# Side-chain recognition of a TetR family protein by a minibinder

A tryptophan projects from one helix of this site, offering both a broad aromatic face and a hydrogen-bond donor. It belongs to the target, a TetR family bacterial regulatory protein from Nocardiaceae, paired here with a 66-residue minibinder. All structures, and all verdicts on whether binding rises, falls or holds, are computed rather than measured.

Target: MSSEGADSAGSARRRARPQRHYLPGEARRDRILDVAVDHFSRFGYAGSSLARIAAGAGVSDAGVLHHFRTKRELFDAVIDLREQAFVGEGFELPQTVHDLFRQLARSVRNSVQRPELVRLRAVLSGEALLESNPAGERLRGNLAWIISHLVPIVERGVESGELRPEVEPRQVVLQLMALNDGLRNQWVTSPEIVDLPNDFEAAADALLRSITADGSGLSS

Starting binder: MREFDPSDDDALQDLFARYRKRRYYGLDPSEVYDYIMSYLSENFDDTTSSLVLFLFYWLFGVRLDR

A model of the two together, with the target as the first chain:
């Protein structure tokens, strides 16, 4: 799914992390992970190497191998690290489909505060298209999972009369995810053309107005 | 299961804090998932639980069930 949501939960990992008790090896591991986030976000899995990441982290090749025996192990740890960056940032549990759309638009707007994480998600989505790529293995099945988890809230909106009775919830989820993924990729490659926060908000607003019973969108 | 309160921001913040603690103490991902699913089933109906799981994915970019 969209990395924009993770970014817009907002936090800057710089202020959200709890204090940890570090052993010397743990501090080195975290330095390696931080460098790896940058490398994978710029070069993808295939274009990154343990040796270059080790050099960037100021450790020997053996030092990296002590913590991560393979590039695949380091890559999996980088994906897992993203979930820690935004823990504890405020969000509101949406009560309506309008509220869900507002929260998603806000999360996309916040995501541009951490453009390296937006780029990482876009790179992973592109690598997922390649045969036998670890990004594909991690992302395979995500769309089916997203549909199964978002369709119920859209169904609730149809049942309550918030949305028009002919709305197909699966189509709403597909269209929303396509807008998110497409605009993110366009912004990463052409940031001078795409204004991700405003362009996503406009697209989400148009989609929402097309499905609400009263024609209202994000603001009304 | 207690009645869902969509304004209960403290419950969601507690869930996030528990998730972070388990990650910091090196707990197995499946134990973290099981903990979160148990908490959700005790506090939310199925539709809300699905939305919370989606929000974890949206906010963090990783599915909790992996």
């Amino acid at each position: 799914m969209s990395s924009e949501g993770a970014d817009s939960a907002g936090s800057a990992r710089r202020r959200a992390r709890p204090q940890r008790h570090y052993l010397p090896g743990e501090a080195r591991r975290d330095r390696i992970l931080d460098v790896a986030v940058d490398h994978f976000s710029r070069f993808g899995y295939a274009g990154s190497s343990l040796a270059r990441i080790a050099a960037g982290a100021g450790v020997s090749d053996a030092g990296v191998l002590h913590h991560f025996r393979t590039k695949r192990e380091l890559f999996d740890a980088v994906i897992d690290l993203r979930e820690q960056a935004f823990v504890g940032e405020g969000f509101e549990l949406p009560q309506t489909v309008h509220d869900l759309f507002r929260q998603l638009a806000r999360s996309v707007r916040n995501s541009v505060q951490r453009p390296e994480l937006v780029r990482l998600r876009a790179v992973l989505s592109g690598e997922a298209l390649l045969e036998s790529n670890p990004a594909g293995e991690r992302l395979r099945g995500n769309l089916a999972w997203i549909i199964s988890h978002l369709v119920p809230i859209v169904e609730r909106g149809v049942e309550s009369g918030e949305l028009r009775p002919e709305v197909e919830p699966r189509q709403v989820v597909l269209q929303l995810m396509a807008l998110n993924d497409g605009l993110r990729n366009q912004w990463v490659t052409s940031p001078e053309i795409v204004d991700l926060p405003n362009d996503f908000e406009a697209a989400a607003d148009a989609l929402l107005r097309s499905i609400t019973a009263d024609g209202s969108g994000l603001s009304s | 299961m207690r009645e869902f309160d969509p304004s209960d921001d403290d419950a969601l913040q507690d869930l996030f804090a528990r998730y972070r603690k388990r990650r910091y103490y090196g707990l197995d991902p499946s134990e973290v998932y099981d903990y979160i699913m148990s908490y959700l089933s005790e506090n939310f109906d199925d539709t809300t639980s699905s939305l919370v799981l989606f929000l974890f994915y949206w906010l963090f970019g990783v599915r909790l069930d992996r």

That tryptophan, target W145, meets the binder's third helix and tail. Each mutant is made from the running best, initially the starting binder, and compared with it.

## G61D

In the G61D mutant, the binder's predicted hold on the target is weaker. Binder G61, in the loop after helix 3, only grazes target R82 and R121. Aspartate might seem to suit these arginines, but the mutant has no reliable pose; perhaps the loop needs glycine's flexibility.

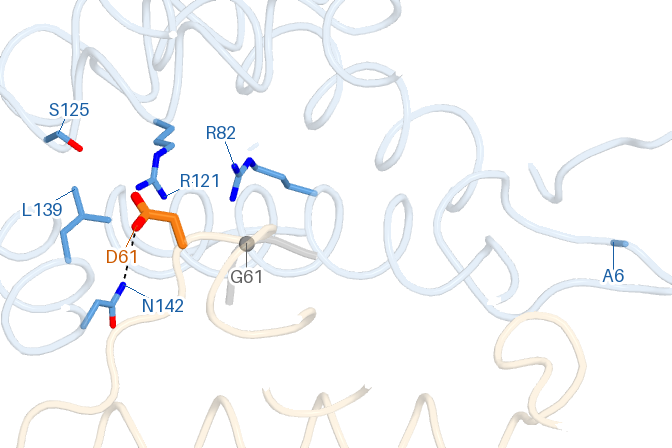
G61D near target R82 and R121, with the old side chain gray, the new one orange and target residues blue. The close-ups each come from a single predicted structure, whose polar contacts are dashed; a bond that most other predictions lack is treated as absent in the text.

## F54L

With F54L included, the binder is expected to underperform the running best. On helix 3, F54 nestles against target L104, I146 and L150. Leucine's placement is uncertain, but it probably fills this hydrophobic patch less completely.

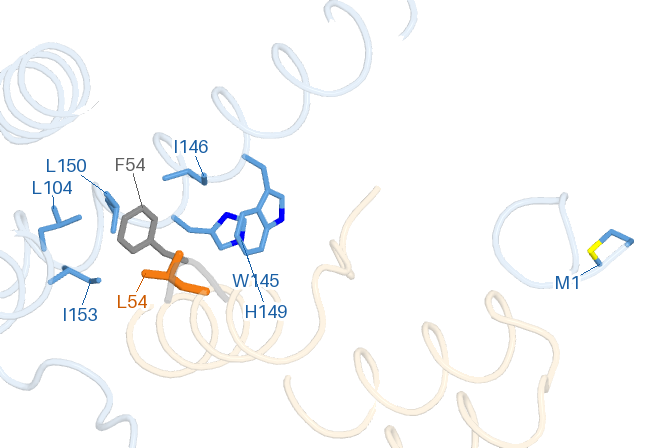
F54L with target L104, I146 and L150.

## L51P

Adding L51P should weaken predicted binding. Binder L51 rests against target L93, P94 and I153. No dependable pose emerges, and proline, lacking a backbone hydrogen-bond donor, likely distorts helix 3.

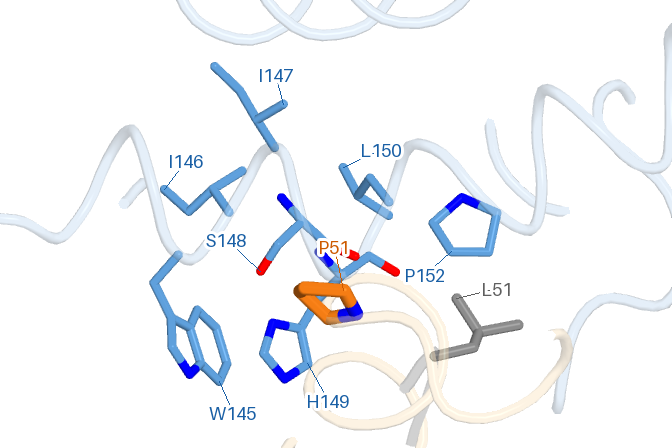
L51P overlaid on the earlier pose, with target W145, H149 and L150.

## T47Y and L55Q

With T47Y and L55Q, the modelled hold is weaker. On helix 3, T47 meets target P152, I153 and R156, while L55 meets target F91. Tyrosine may crowd its neighbours, or glutamine may suit an aromatic surface poorly; the pose is unresolved, and the effects cannot be separated.

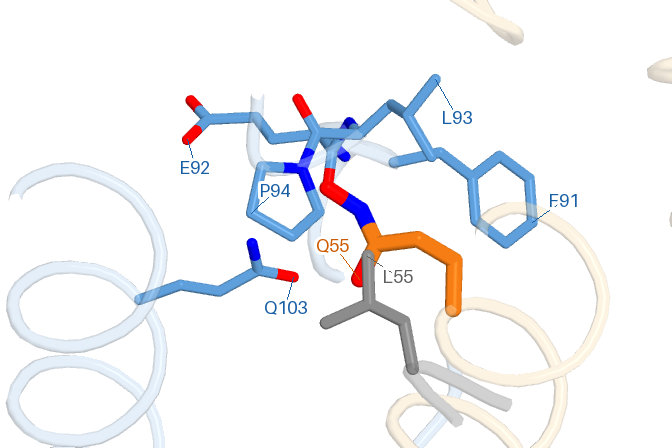
L55Q with target F91, L93 and P94.

## T47V

As long as it carries T47V, the binder is predicted to trail the running best. Valine replaces threonine's hydroxyl with a methyl beside target P152, I153 and R156. Its contacts are uncertain, but this partly charged edge may prefer a small polar residue.

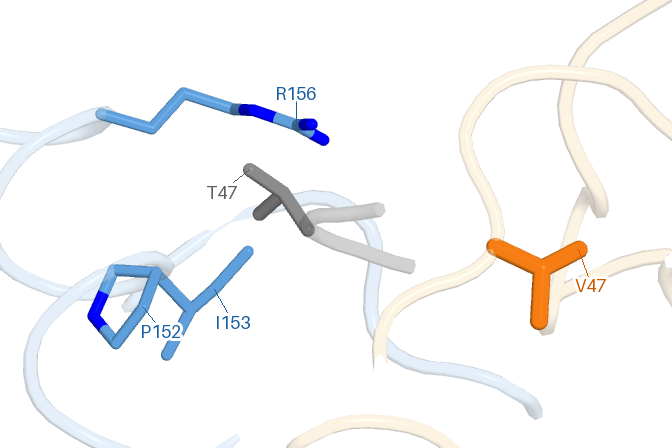
T47V overlaid on the earlier pose, with target P152, I153 and R156.

## W58L

Introducing W58L is expected to loosen binding. On helix 3, W58 lies against target L104, M177 and N180 and hydrogen-bonds to S107. The mutant cannot be placed reliably, but leucine has neither the reach nor the donor, which plausibly explains the loss.

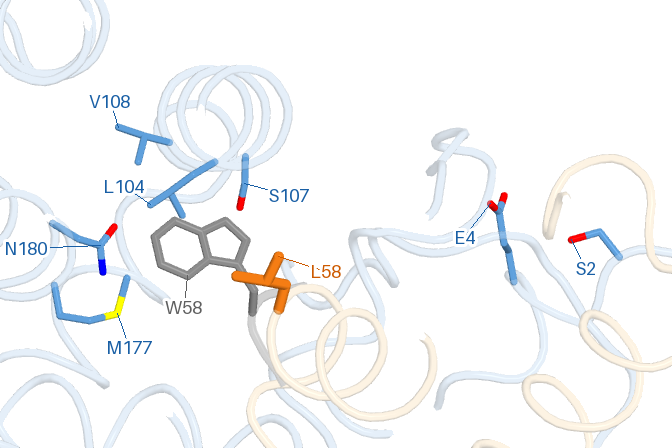
W58L with target L104, S107, M177 and N180.

## F16N and R63F

In the mutant combining F16N and R63F, the computed hold is weaker. F16, on helix 1, touches target F91; R63, in the tail, lies along target W145 and hydrogen-bonds to N142 and the G141 backbone. With the new pose uncertain, losing either the ring or those bonds could be responsible.

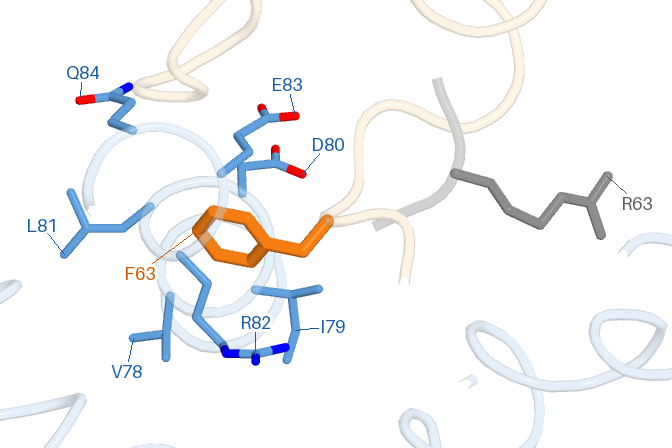
R63F overlaid on the earlier pose, with target residues V78 through Q84.

## L12Q

With L12Q present, the binder is expected to fall short of the running best. L12 extends from helix 1 to target F91 and L93. No clear arrangement emerges for glutamine, whose amide presumably suits these nonpolar partners poorly.

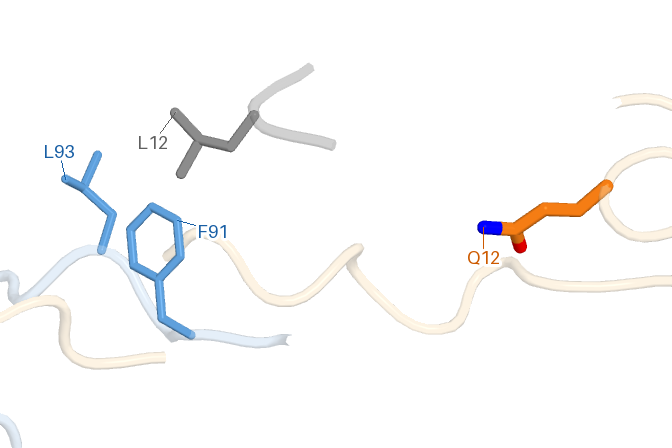
L12Q overlaid on the earlier pose, with target F91 and L93.

## L55F and Y57R

Adding L55F and Y57R should reduce predicted affinity. On helix 3, L55 touches target F91, while Y57 contacts target W145 and I146 and hydrogen-bonds to N142. Extra bulk or a partly buried charge could be costly, but there is no trustworthy pose to distinguish them.

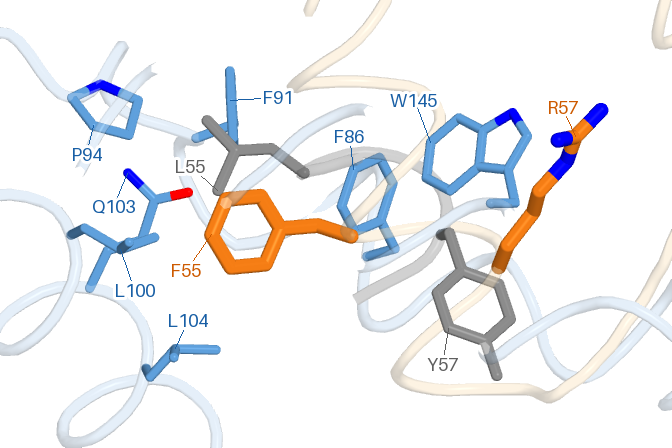
L55F and Y57R with target F91, P94 and W145.

## T48V

In the T48V mutant, the modelled grip is weaker. T48, on helix 3, only brushes target L93 and R156, and valine's position is uncertain. The contacts do not explain this result.

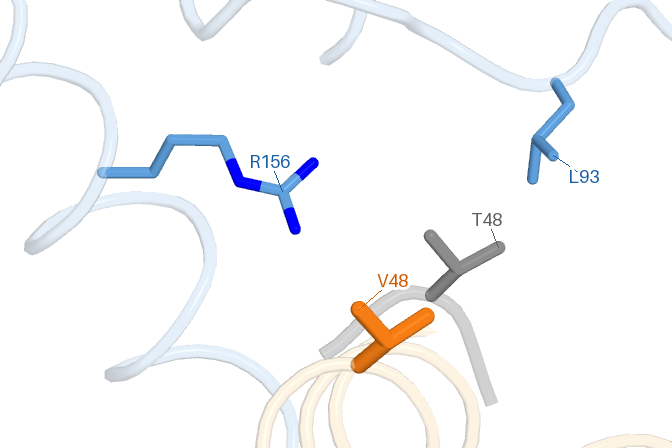
T48V overlaid on the earlier pose, with target L93 and R156.

## Y57F and R63V

Carrying Y57F and R63V, the binder is predicted to underperform the running best. Both original residues hydrogen-bond to target N142, which neither new side chain can do. That is a plausible cost, although the pose is unsettled and neither mutation is isolated.

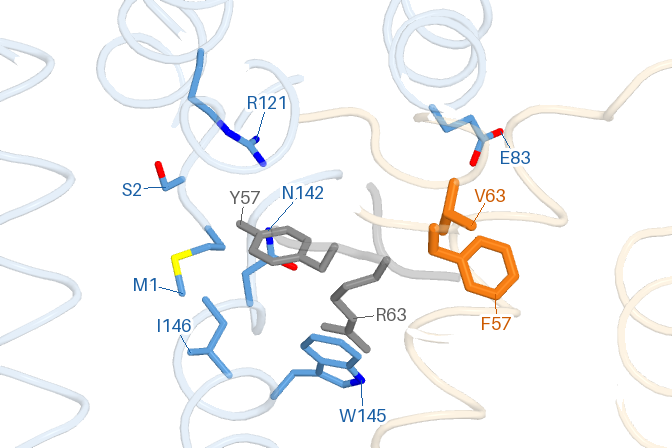
Y57F and R63V overlaid on the earlier pose, with target N142, W145 and I146.

## R20I

Adding R20I to the still unchanged starting binder should tighten predicted binding. On helix 1, binder R20 skims target V87, whereas isoleucine skims target D80. The benefit may be indirect: binder Y24 gains hydrogen bonds with target R29 and D30, although binder D65 loses its bond to target W145. R20I is carried forward.

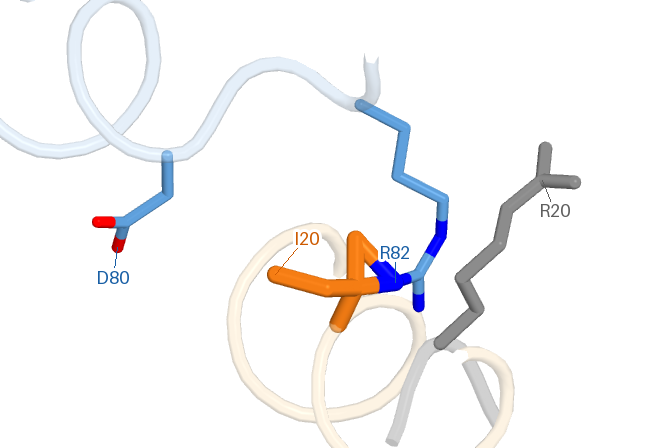
R20I near target D80 and R82, with the old binder overlaid on the new pose.

## D9R and R18E

With D9R and R18E, both on helix 1, the predicted hold is stronger. D9 scarcely reaches target L93, and R18 has no steady partner. Now R9 lies against target G90 and F91 and hydrogen-bonds to the F91 backbone, while E18 meets target R20 and bonds to the H21 backbone.

The pose shifts, and binder K21 gains a salt bridge with target E26. Arginine's reach and glutamate's charge beside a basic loop may both help, though neither can be credited alone. Both are carried forward.

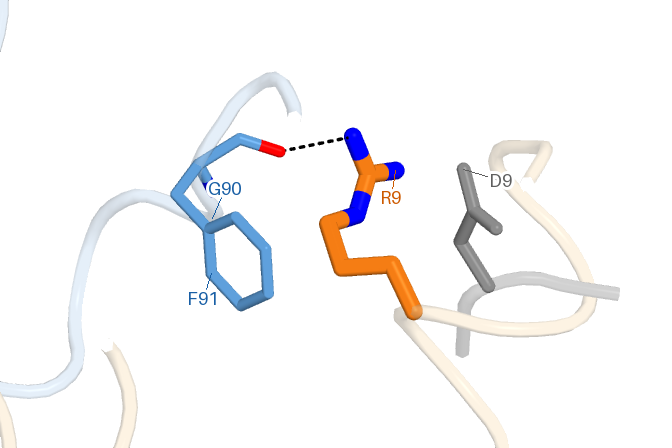
D9R near target G90 and F91, with the old binder overlaid on the new pose.

## I20R

With I20R included, the binder is expected to outbind the running best. I20 by now contacts target D80 and Q84; the restored arginine instead lies against target F86. Binder F16 and A17 join it there, and Q13 hydrogen-bonds to the F86 backbone. The preference at position 20 thus appears to depend on the pose. The reversion is kept.

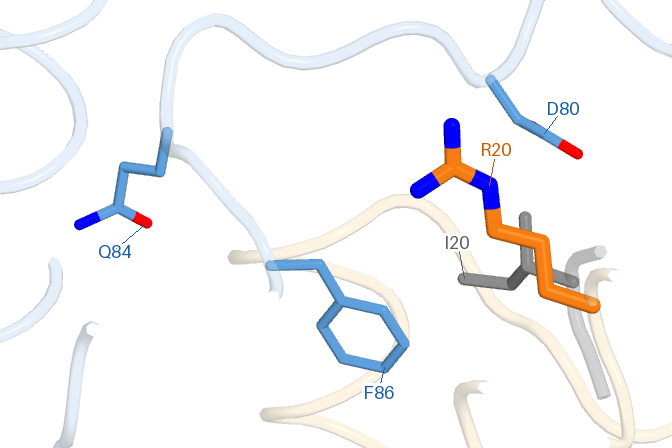
I20R with target D80, Q84 and F86.

## E18L and S50Q

Adding E18L and S50Q should weaken computed binding. Binder E18 hydrogen-bonds to the backbone and side chain of target H21; leucine gives up these bonds and rests against target P18, Q19 and R20. Helix 1 also loses contacts with target F86. On helix 3, Q50 touches target H149 as serine does, so E18L is the likelier cause, though unproven.

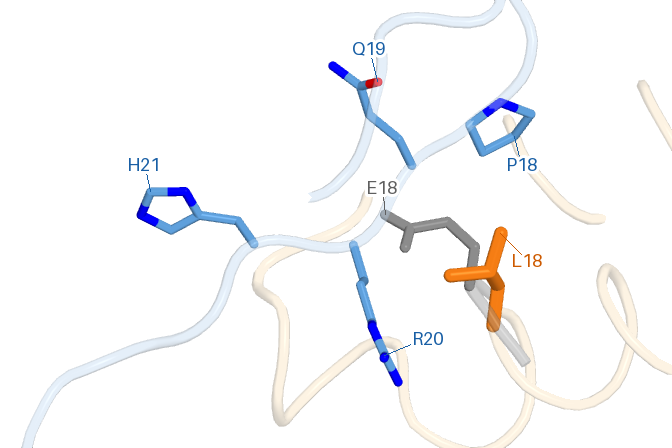
E18L with target P18, Q19, R20 and H21.

## R20S and R63V

In the mutant bearing R20S and R63V, the predicted hold is far weaker. Binder R20 covers target F86, while R63 bonds to target N142 and lies along W145. No convincing pose remains; shortening both side chains may release separate parts of the interface together.

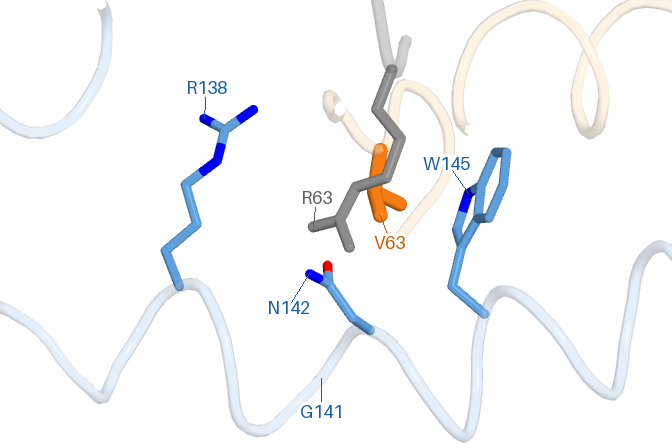
R63V overlaid on the earlier pose, with target G141, N142 and W145.

## W58R

As long as W58R is included, the binder is expected to fall far behind the running best. Arginine keeps a hydrogen bond to target S107 and adds one to N180, but loses tryptophan's packing against L104 and M177 and brings positive charge near target R121. Contacts with target F86 also lapse. Taken with W58L, this suggests that the pocket needs a large, neutral ring.

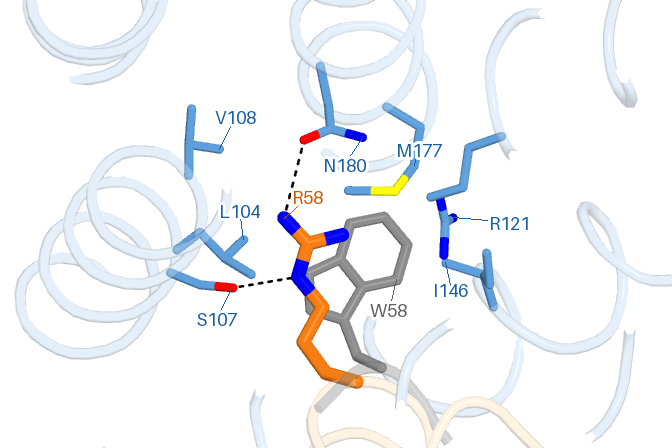
W58R with target L104, S107, R121, M177 and N180.

## E18W

Adding E18W should make predicted binding much weaker. Tryptophan leaves glutamate's partners, target R20 and H21, for R17 and P18, bonding to the P18 backbone. The pose shifts, and binder R9 loses its bond to target F91. The bulky ring seems to gain local contacts by displacing helix 1.

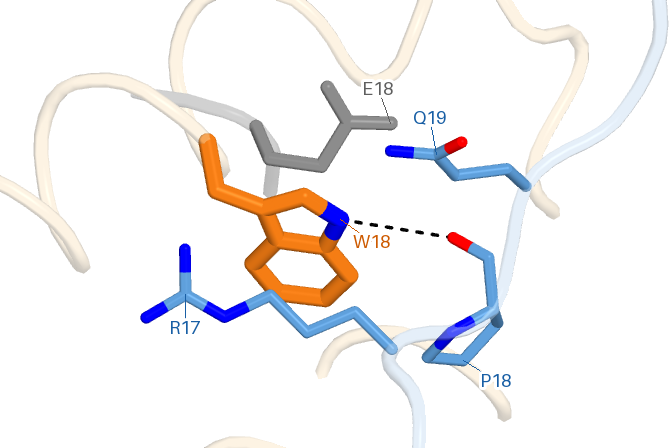
E18W near target R17, P18 and Q19, with the old binder overlaid on the new pose.

## The resulting design

The overall best is the I20R mutant, which differs from the start only by D9R and R18E and is predicted to bind far better.

Final binder: MREFDPSDRDALQDLFAEYRKRRYYGLDPSEVYDYIMSYLSENFDDTTSSLVLFLFYWLFGVRLDR

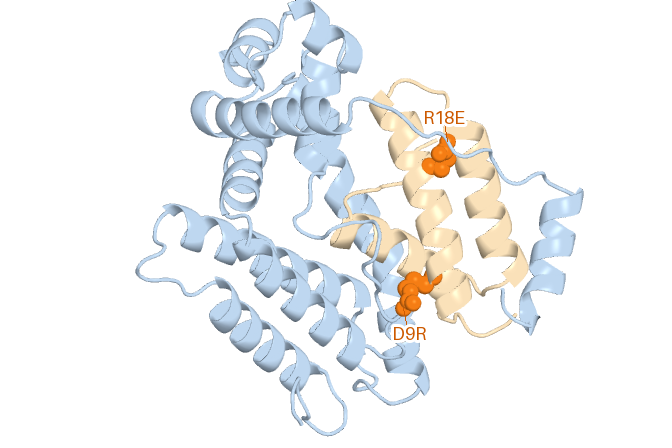
The whole final complex, with the target pale blue, the binder pale orange and the side chains changed by D9R and R18E as orange spheres.

## What this target wants

The predictions favor a hydrophobic face on binder helix 3: L51 against target L93 and P94, aromatic F54 against L104, I146 and L150, and W58 combining bulk with a hydrogen bond to target S107. Threonine is preferred to valine at binder positions 47 and 48, and glycine to aspartate at 61. Hydrogen-bonding Y57 and R63 appear to suit target N142 and W145, though that evidence comes from paired mutations.

On helix 1, the predictions favor R9 beside target F91 together with E18 beside target R20 and H21. In that setting, arginine at binder position 20 suits target F86. They disfavor proline within helix 3, a smaller side chain at 54 or 58, positive charge at 58, a bulky ring at 18 and, at least in the starting pose, a polar replacement for binder L12.